The target is the uncharacterized HTH-type transcriptional regulator y4dJ from Sinorhizobium fredii.

Target sequence: MDMRKLVGSNFARLRREKGLTQEEVEARSGFSQQYLSSLERGRRNPTVITLYELAQALGVSHVELVTPTDETPFGTR

Starting nanobody, numbered sequentially along the chain: QWQLVESGGGLVQAGGSLRLSCTASGFPVSTNWMAWYRQTAGNEREWVAFILINGKTNYAKSVKGRFTISRDNAKNTVYLQMNSLKPEDTAVYYCATELIPPGLLRGTEYWGQGTPVTVSS

This is the structural model for those sequences.
Amino acid sequence: MDMRKLVGSNFARLRREKGLTQEEVEARSGFSQQYLSSLERGRRNPTVITLYELAQALGVSHVELVTPTDETPFGTR
Amino acid sequence: QWQLVESGGGLVQAGGSLRLSCTASGFPVSTNWMAWYRQTAGNEREWVAFILINGKTNYAKSVKGRFTISRDNAKNTVYLQMNSLKPEDTAVYYCATELIPPGLLRGTEYWGQGTPVTVSS
Repeated sequence: MDMRKLVGSNFARLRREKGLTQEEVEARSGFSQQYLSSLERGRRNPTVITLYELAQALGVSHVELVTPTDETPFGTR
Repeated sequence: QWQLVESGGGLVQAGGSLRLSCTASGFPVSTNWMAWYRQTAGNEREWVAFILINGKTNYAKSVKGRFTISRDNAKNTVYLQMNSLKPEDTAVYYCATELIPPGLLRGTEYWGQGTPVTVSS
């Protein structure tokens, strides 16, 4: 399992479910749109603390960022 | 029950100033980011300013340099100091946050009722 791809796809999905642009997430979190774009493409390996901060910006638990949902047989439709 | 109440809106001439207040009940304003949004008639709410847990602030391009968001933890209140006001700043201003209730994985958005600001030319 590629954890960077898992976290990136979860972040993109959760951000879109919340109706948030990467610009709005930058405003809430201080992470640049460039960082967020790289994160969503699975090109970042955030620390545990950074993962928590990213989750807080979306208003979700960091558990949601590490839980497989889109890549399982019962994930996203 | 968690609530946000805005105050301080009103009518002001262009070039003037207003200070908006947002008082929280049931949770500390330092729990998560706090924000001001605004909404003009017929449009979606747009973000104006954020203050983060660590005190860092971010501003929309249209207000940067004119507006200042701040937080007073002792009064459990967030402020928006609006200087050099323009007619295009006319809107209903809302304060907002998002909090995860105990035992849940997803947060809920909390919004005030809004405080109207009119800037006359």

All structures here are computed, so read every effect on binding as a prediction rather than a measurement.

## Variant 1

Is N32Q/W33Y/E98K/R106E worth making in the binder?

Prediction: Probably not; binding is expected to fall, and the starting design remains the baseline. The swaps lengthen an amide and shrink an aromatic ring in CDR1, and reverse two charges in CDR3. Neither design can be placed reliably on the target, so the cause is unclear.

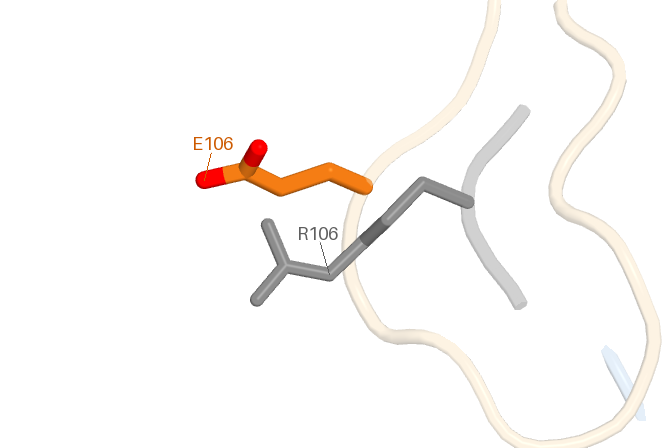
R106E, with no target residue near enough to draw; close-ups show old side chains in gray, new ones in orange and target residues in blue. Each close-up shows one of several predicted models, with close polar atoms joined by dashes; some don't hold up in repeat predictions, and the text doesn't count them.

## Variant 2

Is E98D/I100Y/L105R/G107S an improvement on the baseline?

Prediction: No, a step backward. CDR3 receives a shorter acid, an aromatic ring, a positive charge and a serine in place of flexible glycine. There are no dependable contacts to show which matters.

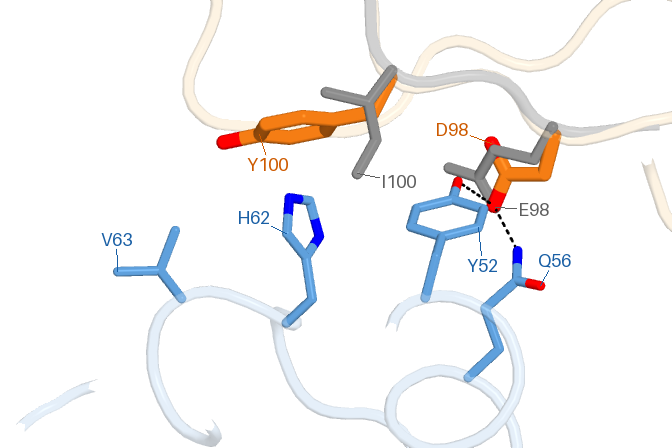
E98D and I100Y, with target Tyr52, Gln56, His62 and Val63.

## Variant 3

Would L52A/K56F disrupt binding to the target?

Prediction: No, modelled binding looks undisturbed, and the baseline stays. In CDR2, a leucine is trimmed and a charged lysine becomes aromatic, but how the binder docks is still uncertain.

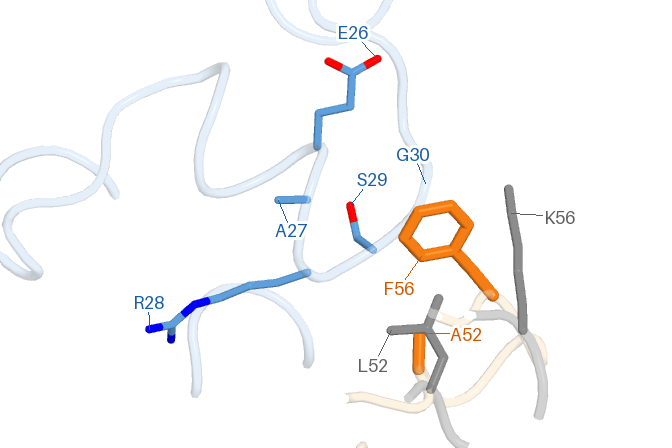
L52A and K56F, with target Glu26 through Gly30.

## Variant 4

What about L105R alone: is it worth it?

Prediction: Probably not; binding is predicted to fall, though with some doubt. The swap puts a positive charge at a hydrophobic CDR3 position without establishing a clear binding mode, and it is not kept.

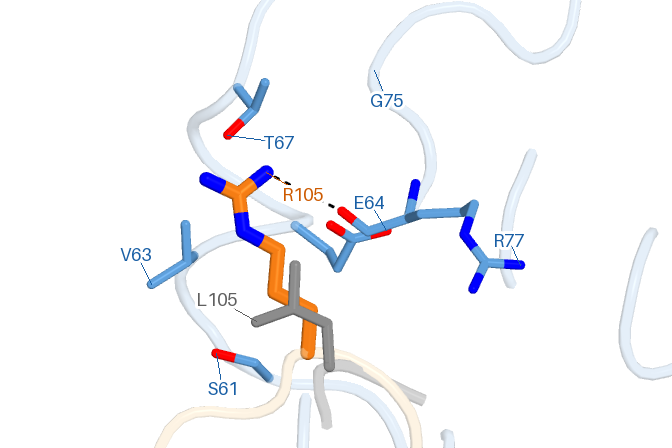
L105R, with target Ser61, Val63, Glu64 and Thr67.

## Variant 5

Does W33E improve on the baseline?

Prediction: No, it does worse. A large aromatic side chain in CDR1 gives way to an acid. Losing that packing surface may be the cost, but neither complex is defined well enough to tell.

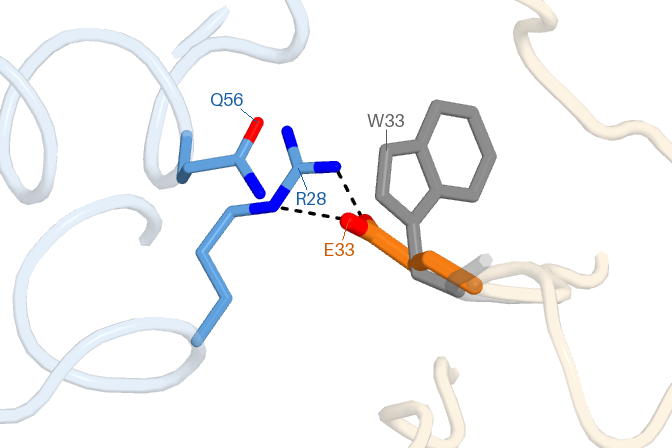
W33E, with target Arg28 and Gln56.

## Variant 6

Would K56R/N58T/L104G/L105R interfere with binding?

Prediction: No, it slightly enhances computed binding and becomes the baseline. The binder now takes up a credible position. In CDR3, Arg105 forms a salt bridge with target Glu64, rests against helical Val63 and Glu64, and shares a backbone-to-backbone hydrogen bond with the target's loop residue Ser61. Binder Gly104 only grazes that serine.

In CDR2, Thr58 lies against target Ala27 and hydrogen-bonds to its backbone, while binder Arg56 just reaches target Gly30. Arginine suits an acidic partner, yet L105R alone probably hurt the starting design, so the gain cannot be assigned to that swap.

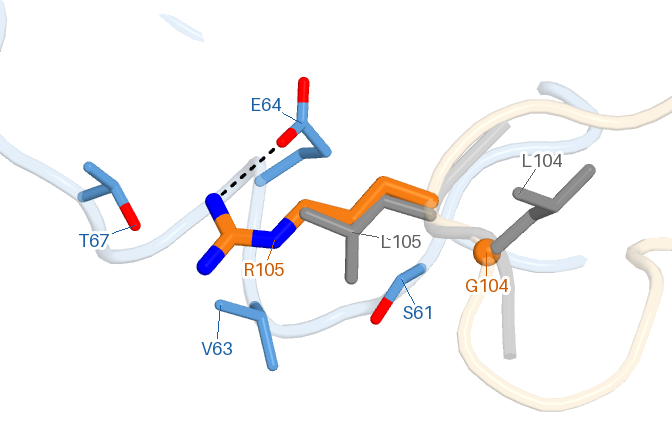
L104G and L105R, with target Ser61, Val63, Glu64 and Thr67.

## Variant 7

Would L52N/R105L be worthwhile?

Prediction: Probably not; weaker binding is expected. In the baseline, CDR2's Leu52 sits against target Arg28 and Ser29, and polar asparagine may fill that place less well. The other swap removes the charge that pairs with target Glu64. Docking becomes uncertain, and this variant alone cannot separate the two effects.

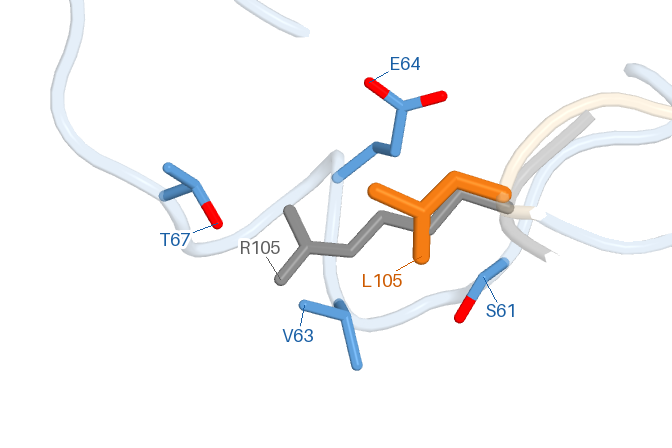
R105L, with target Ser61, Val63, Glu64 and Thr67.

## Variant 8

Is T31S/E98D predicted to outperform the baseline?

Prediction: No, it falls behind. Thr31 in CDR1 only brushes target Gln56, whereas Glu98 in CDR3 forms salt bridges with target Lys18 and Arg28 and touches Gly59. Aspartate keeps the charge but is one carbon shorter, so it may fail to reach both partners. The variant yields no reliable complex in which to check this.

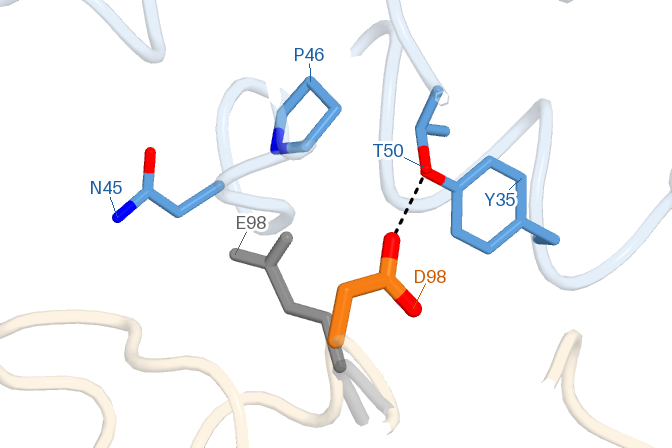
E98D, with the old binder overlaid on the new pose beside target Tyr35, Asn45, Pro46 and Thr50.

## Variant 9

Would I53P/E98D disrupt binding?

Prediction: Yes, modelled binding suffers, and the binder's placement becomes unclear. Ile53 in CDR2 makes only glancing contact with target Tyr52 and Gln56. Proline could alter that loop, but the shortened acid at binder position 98 is common to this setback and the previous one, making it the likelier cause.

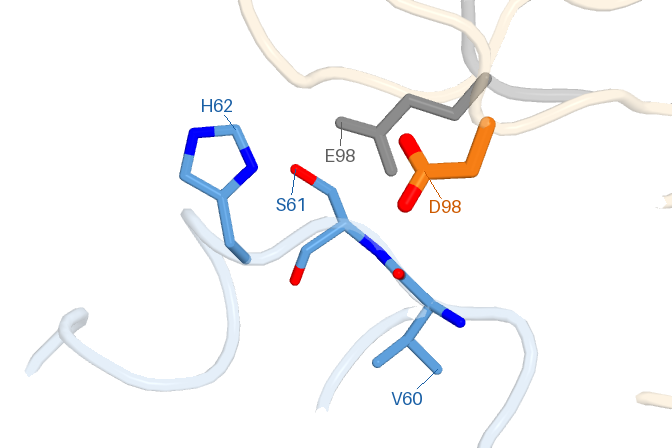
E98D, with the old binder overlaid on the new pose beside target Val60, Ser61 and His62.

## Variant 10

Is there anything to gain from T31Q/T58V/E98H/R106N?

Prediction: Probably not; binding is predicted to drop. Valine lacks the hydroxyl of binder Thr58, a residue that hydrogen-bonds to target Ala27, and histidine removes the negative charge facing target Lys18 and Arg28. Binder Arg106 lies against target Val60 and pairs with Glu17 and Glu64, despite the like charge of Arg13 nearby; asparagine cannot form those salt bridges. Any of these changes could matter, and the new contacts are unresolved.

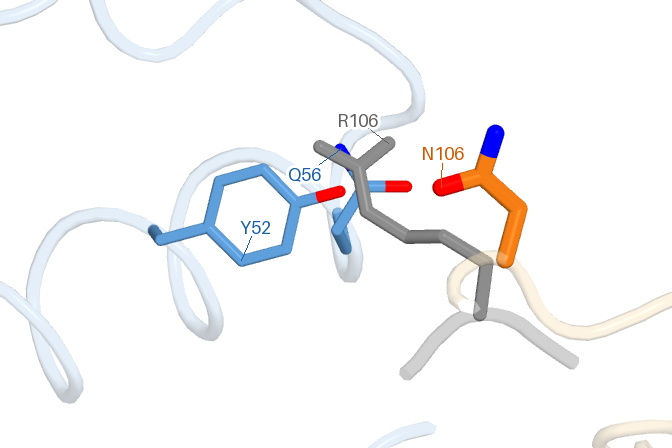
R106N, with the old binder overlaid on the new pose beside target Tyr52 and Gln56.

## Variant 11

Would R56K/E98D/R105L/E109D be an advance on the baseline?

Prediction: No, a step back, with no settled binding mode. Binder Arg56 hardly meets the target, and Glu109 has no consistent contact. The more plausible costs are shortening Glu98 and removing Arg105, both of which supply salt bridges from CDR3.

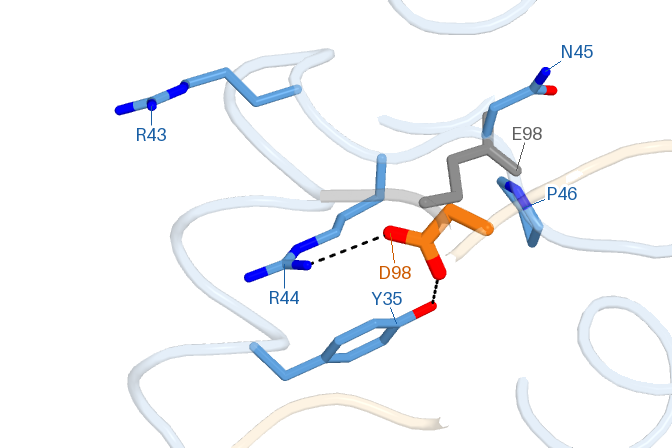
E98D, with the old binder overlaid on the new pose beside target Tyr35 and Arg43 through Pro46.

## Variant 12

Would N32S/R56T/R105M/R106L impair binding?

Prediction: Yes, binding is expected to weaken. Asn32 in CDR1, which rests on target Gln56, gets smaller, and three binder arginines become neutral. Two of them, Arg105 and Arg106, pair with target Glu64, so that acid may be left without a partner. The variant's structure is too uncertain to confirm it.

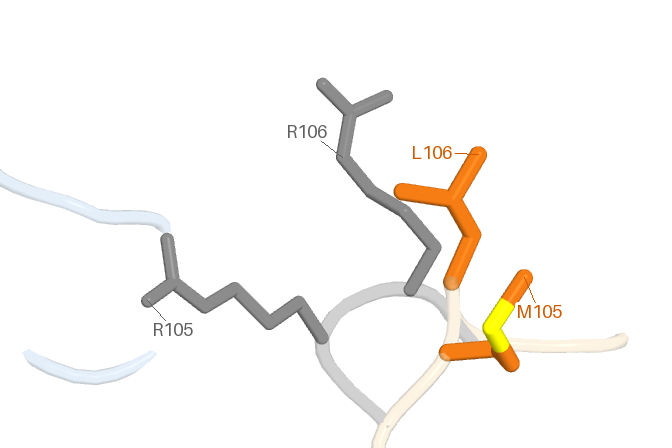
R105M and R106L, with the old binder overlaid on the new pose and no target residue near enough to draw.

## Variant 13

Is R105L worth making by itself?

Prediction: Not for binding; little change is expected, and the baseline keeps Arg105. Leucine cannot form the salt bridge to target Glu64, and the docking is no longer well defined, yet the design fares about as well. That bridge therefore seems dispensable, perhaps because binder Arg106 also reaches Glu64. This points to the accompanying swaps in variants 7 and 11, which in variant 7 means L52N.

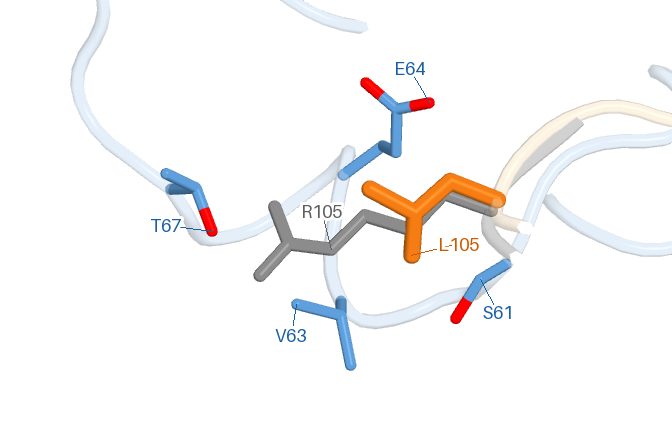
R105L, with target Ser61, Val63, Glu64 and Thr67.

## Variant 14

Does R56K/I100P/R105L/G107S come out ahead of the baseline?

Prediction: No, it comes out behind. Binder Ile100 covers Gly59 and Val60 in a target loop, and binder Gly107 makes a main-chain hydrogen bond with the backbone of that Gly59. Proline and serine each allow fewer backbone shapes than the residues they replace, so CDR3 may no longer fit the loop. No trustworthy complex emerges to show whether either is responsible.

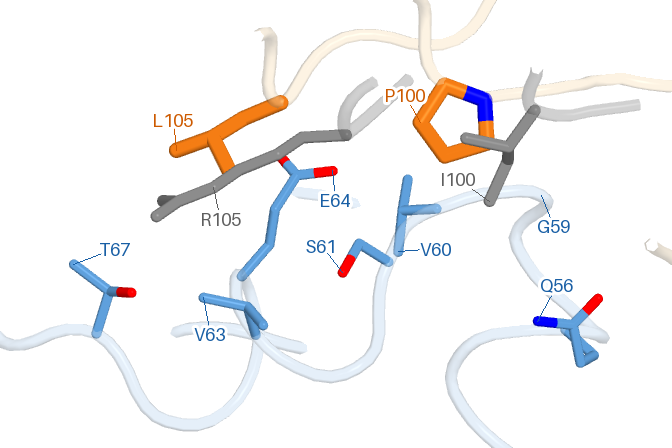
I100P and R105L, with target Gly59, Val60, Ser61, Val63 and Glu64.

## Variant 15

Would T31S/I53P disrupt binding to the target?

Prediction: No, it enhances predicted binding, and both swaps enter the baseline. Binder Thr31 and Ile53 only skim target Gln56, with Ile53 also near Tyr52, and neither replacement makes a lasting contact.

Other contacts shift too. In the binder's framework, Tyr37 gains a hydrogen bond to target Glu24 and Trp47 settles against Glu23 and Glu24, while Trp33 in CDR1 loses its hydrogen bond to the backbone of target Gln56. The pair may let the binder seat more closely against the helix carrying Glu24, though neither swap can be credited alone. Each fared badly alongside E98D, which strengthens the case against the shorter acid.

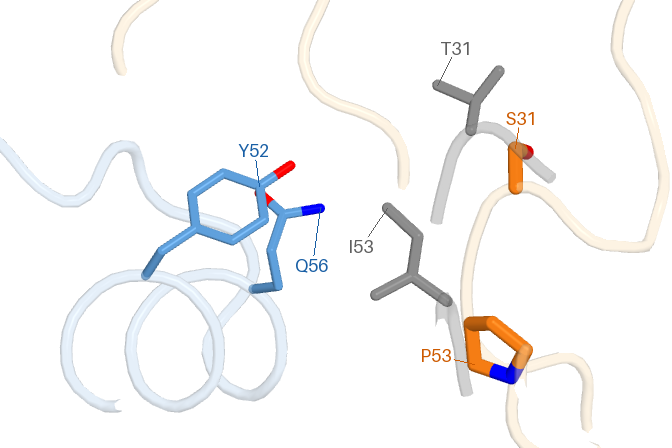
T31S and I53P, with target Tyr52 and Gln56.

## Variant 16

How about T58Y: is it worth it?

Prediction: Probably, yes. A gain in binding is predicted, and this becomes the baseline. Binder Thr58 touches target Ala27 and hydrogen-bonds to its backbone. Tyrosine gives up that bond but spreads across target Glu26, Ala27 and Gly30, where the helix runs into a loop.

The small alanine and glycine plausibly leave room for a flat ring. This broader contact appears to outweigh both the lost hydrogen bond and the loss of packing between binder Arg105 and target Glu64, whose salt bridge remains.

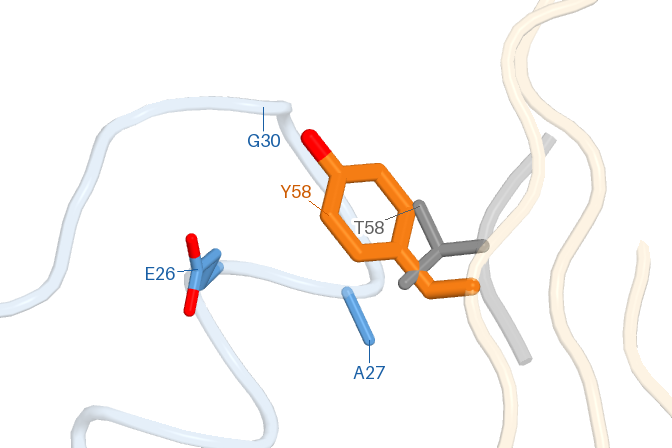
T58Y, with target Glu26, Ala27 and Gly30.

## Variant 17

Is P28T/Y58T/G104S/R105L an improvement on the baseline?

Prediction: No, it loses ground. Threonine at binder position 58 reaches only target Ala27. Binder Leu105 retains the backbone hydrogen bond with target Ser61 and lies against Val63 and Glu64, without the salt bridge. Binder positions 28 and 104 have little or no contact either way.

Elsewhere, binder Tyr37 loses its hydrogen bond to target Arg28, and binder Trp47 and Phe50 lose contact with target Glu23 and Glu24, respectively. New links from binder Arg56 to target Gly30 and binder Arg106 to target Glu17 apparently do not compensate. Given the earlier single swaps, Y58T is the leading suspect.

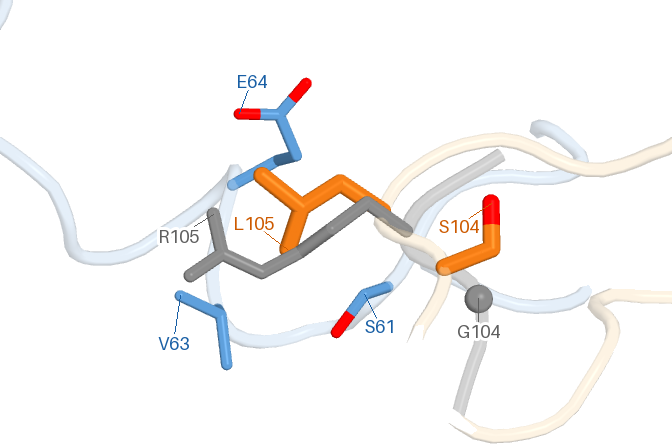
G104S and R105L, with target Ser61, Val63 and Glu64.

## Variant 18

Would W33Y/F50Y/I100D/R105N disturb binding?

Prediction: Yes, computed binding is severely disrupted, and no clear docking remains. Binder Trp33 and Phe50 both press against target Arg28, with Phe50 also covering Glu24 and Ala27. The swaps shrink one ring and add a hydroxyl to the other. They also put a charge where binder Ile100 meets the nonpolar target Gly59 and Val60, and remove Arg105's salt bridge. Damage to both packing patches could explain the large loss, but the individual shares are unknown.

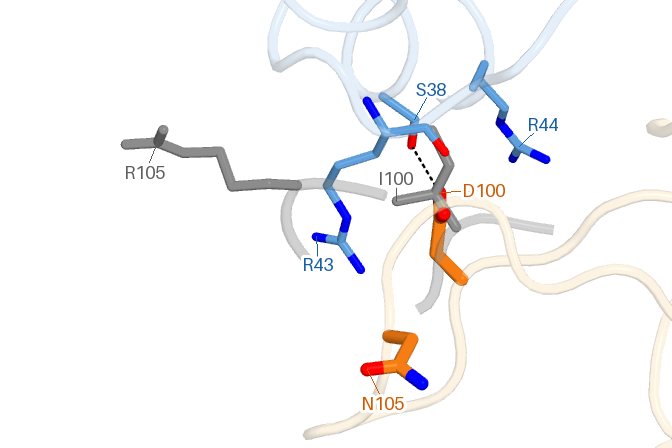
I100D and R105N, with the old binder overlaid on the new pose beside target Ser38, Arg43 and Arg44.

## Variant 19

Is F50D a worthwhile swap?

Prediction: Probably not; binding is predicted to fall sharply, and the baseline stands. Phe50 in CDR2 lies across target Glu24, Ala27 and Arg28 on one helix face, and with aspartate there the binder has no dependable placement. Although an acid might seem a match for Arg28, it removes the ring's broad surface and may be repelled by target Glu24.

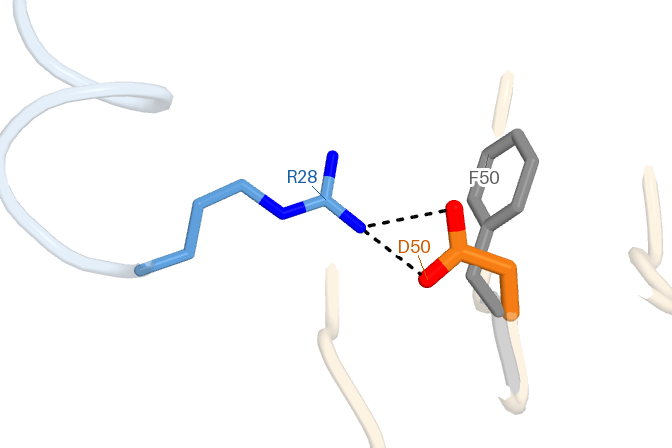
F50D, with the old binder overlaid on the new pose beside target Arg28.

## What does this target want from a binder?

The best design overall is variant 16, which carries T31S/I53P/K56R/N58Y/L104G/L105R relative to the start. It is predicted to be far better than the starting nanobody, with moderate confidence in the modelled interface.

Final sequence: QWQLVESGGGLVQAGGSLRLSCTASGFPVSSNWMAWYRQTAGNEREWVAFILPNGRTYYAKSVKGRFTISRDNAKNTVYLQMNSLKPEDTAVYYCATELIPPGGRRGTEYWGQGTPVTVSS

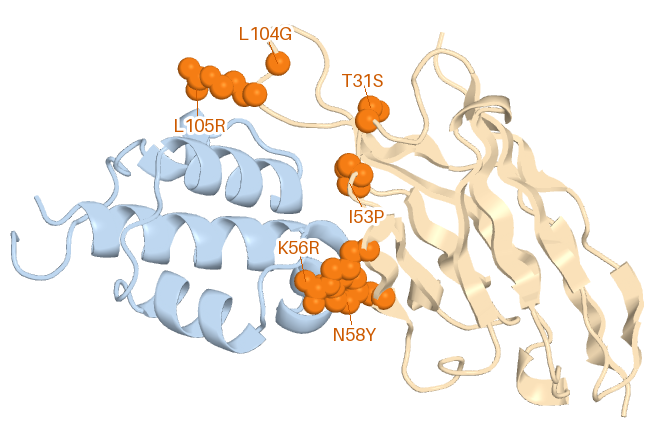
The final complex, with the target in pale blue, the binder in pale orange and side chains that differ from the start as orange spheres.

The predictions favor aromatic and hydrophobic side chains along the target stretch from Glu23 to Gly30. Binder Phe50 and Tyr58 have the most direct support, from single swaps. Trp33, Trp47 and Leu52 complete this binder surface, while Tyr37 hydrogen-bonds to target Glu24 and Arg28. At the edge, binder Ser31 and Pro53 are favored as a pair despite making no steady contact.

In CDR3, the predictions favor glutamate at 98 to reach target Lys18 and Arg28, hydrophobic Ile100 against target Gly59 and Val60, and backbone hydrogen bonds from positions 105 and 107 to target Ser61 and Gly59. Binder Arg105 and Arg106 both pair with target Glu64, although leucine at 105 does about as well in the one direct comparison after variant 6.

The clearest things to avoid are acids in place of binder Phe50 or Trp33. Evidence from combined swaps also argues against shortening Glu98 or removing its negative charge, making Leu52 polar, replacing Ile100 or Gly107, and neutralizing both CDR3 arginines.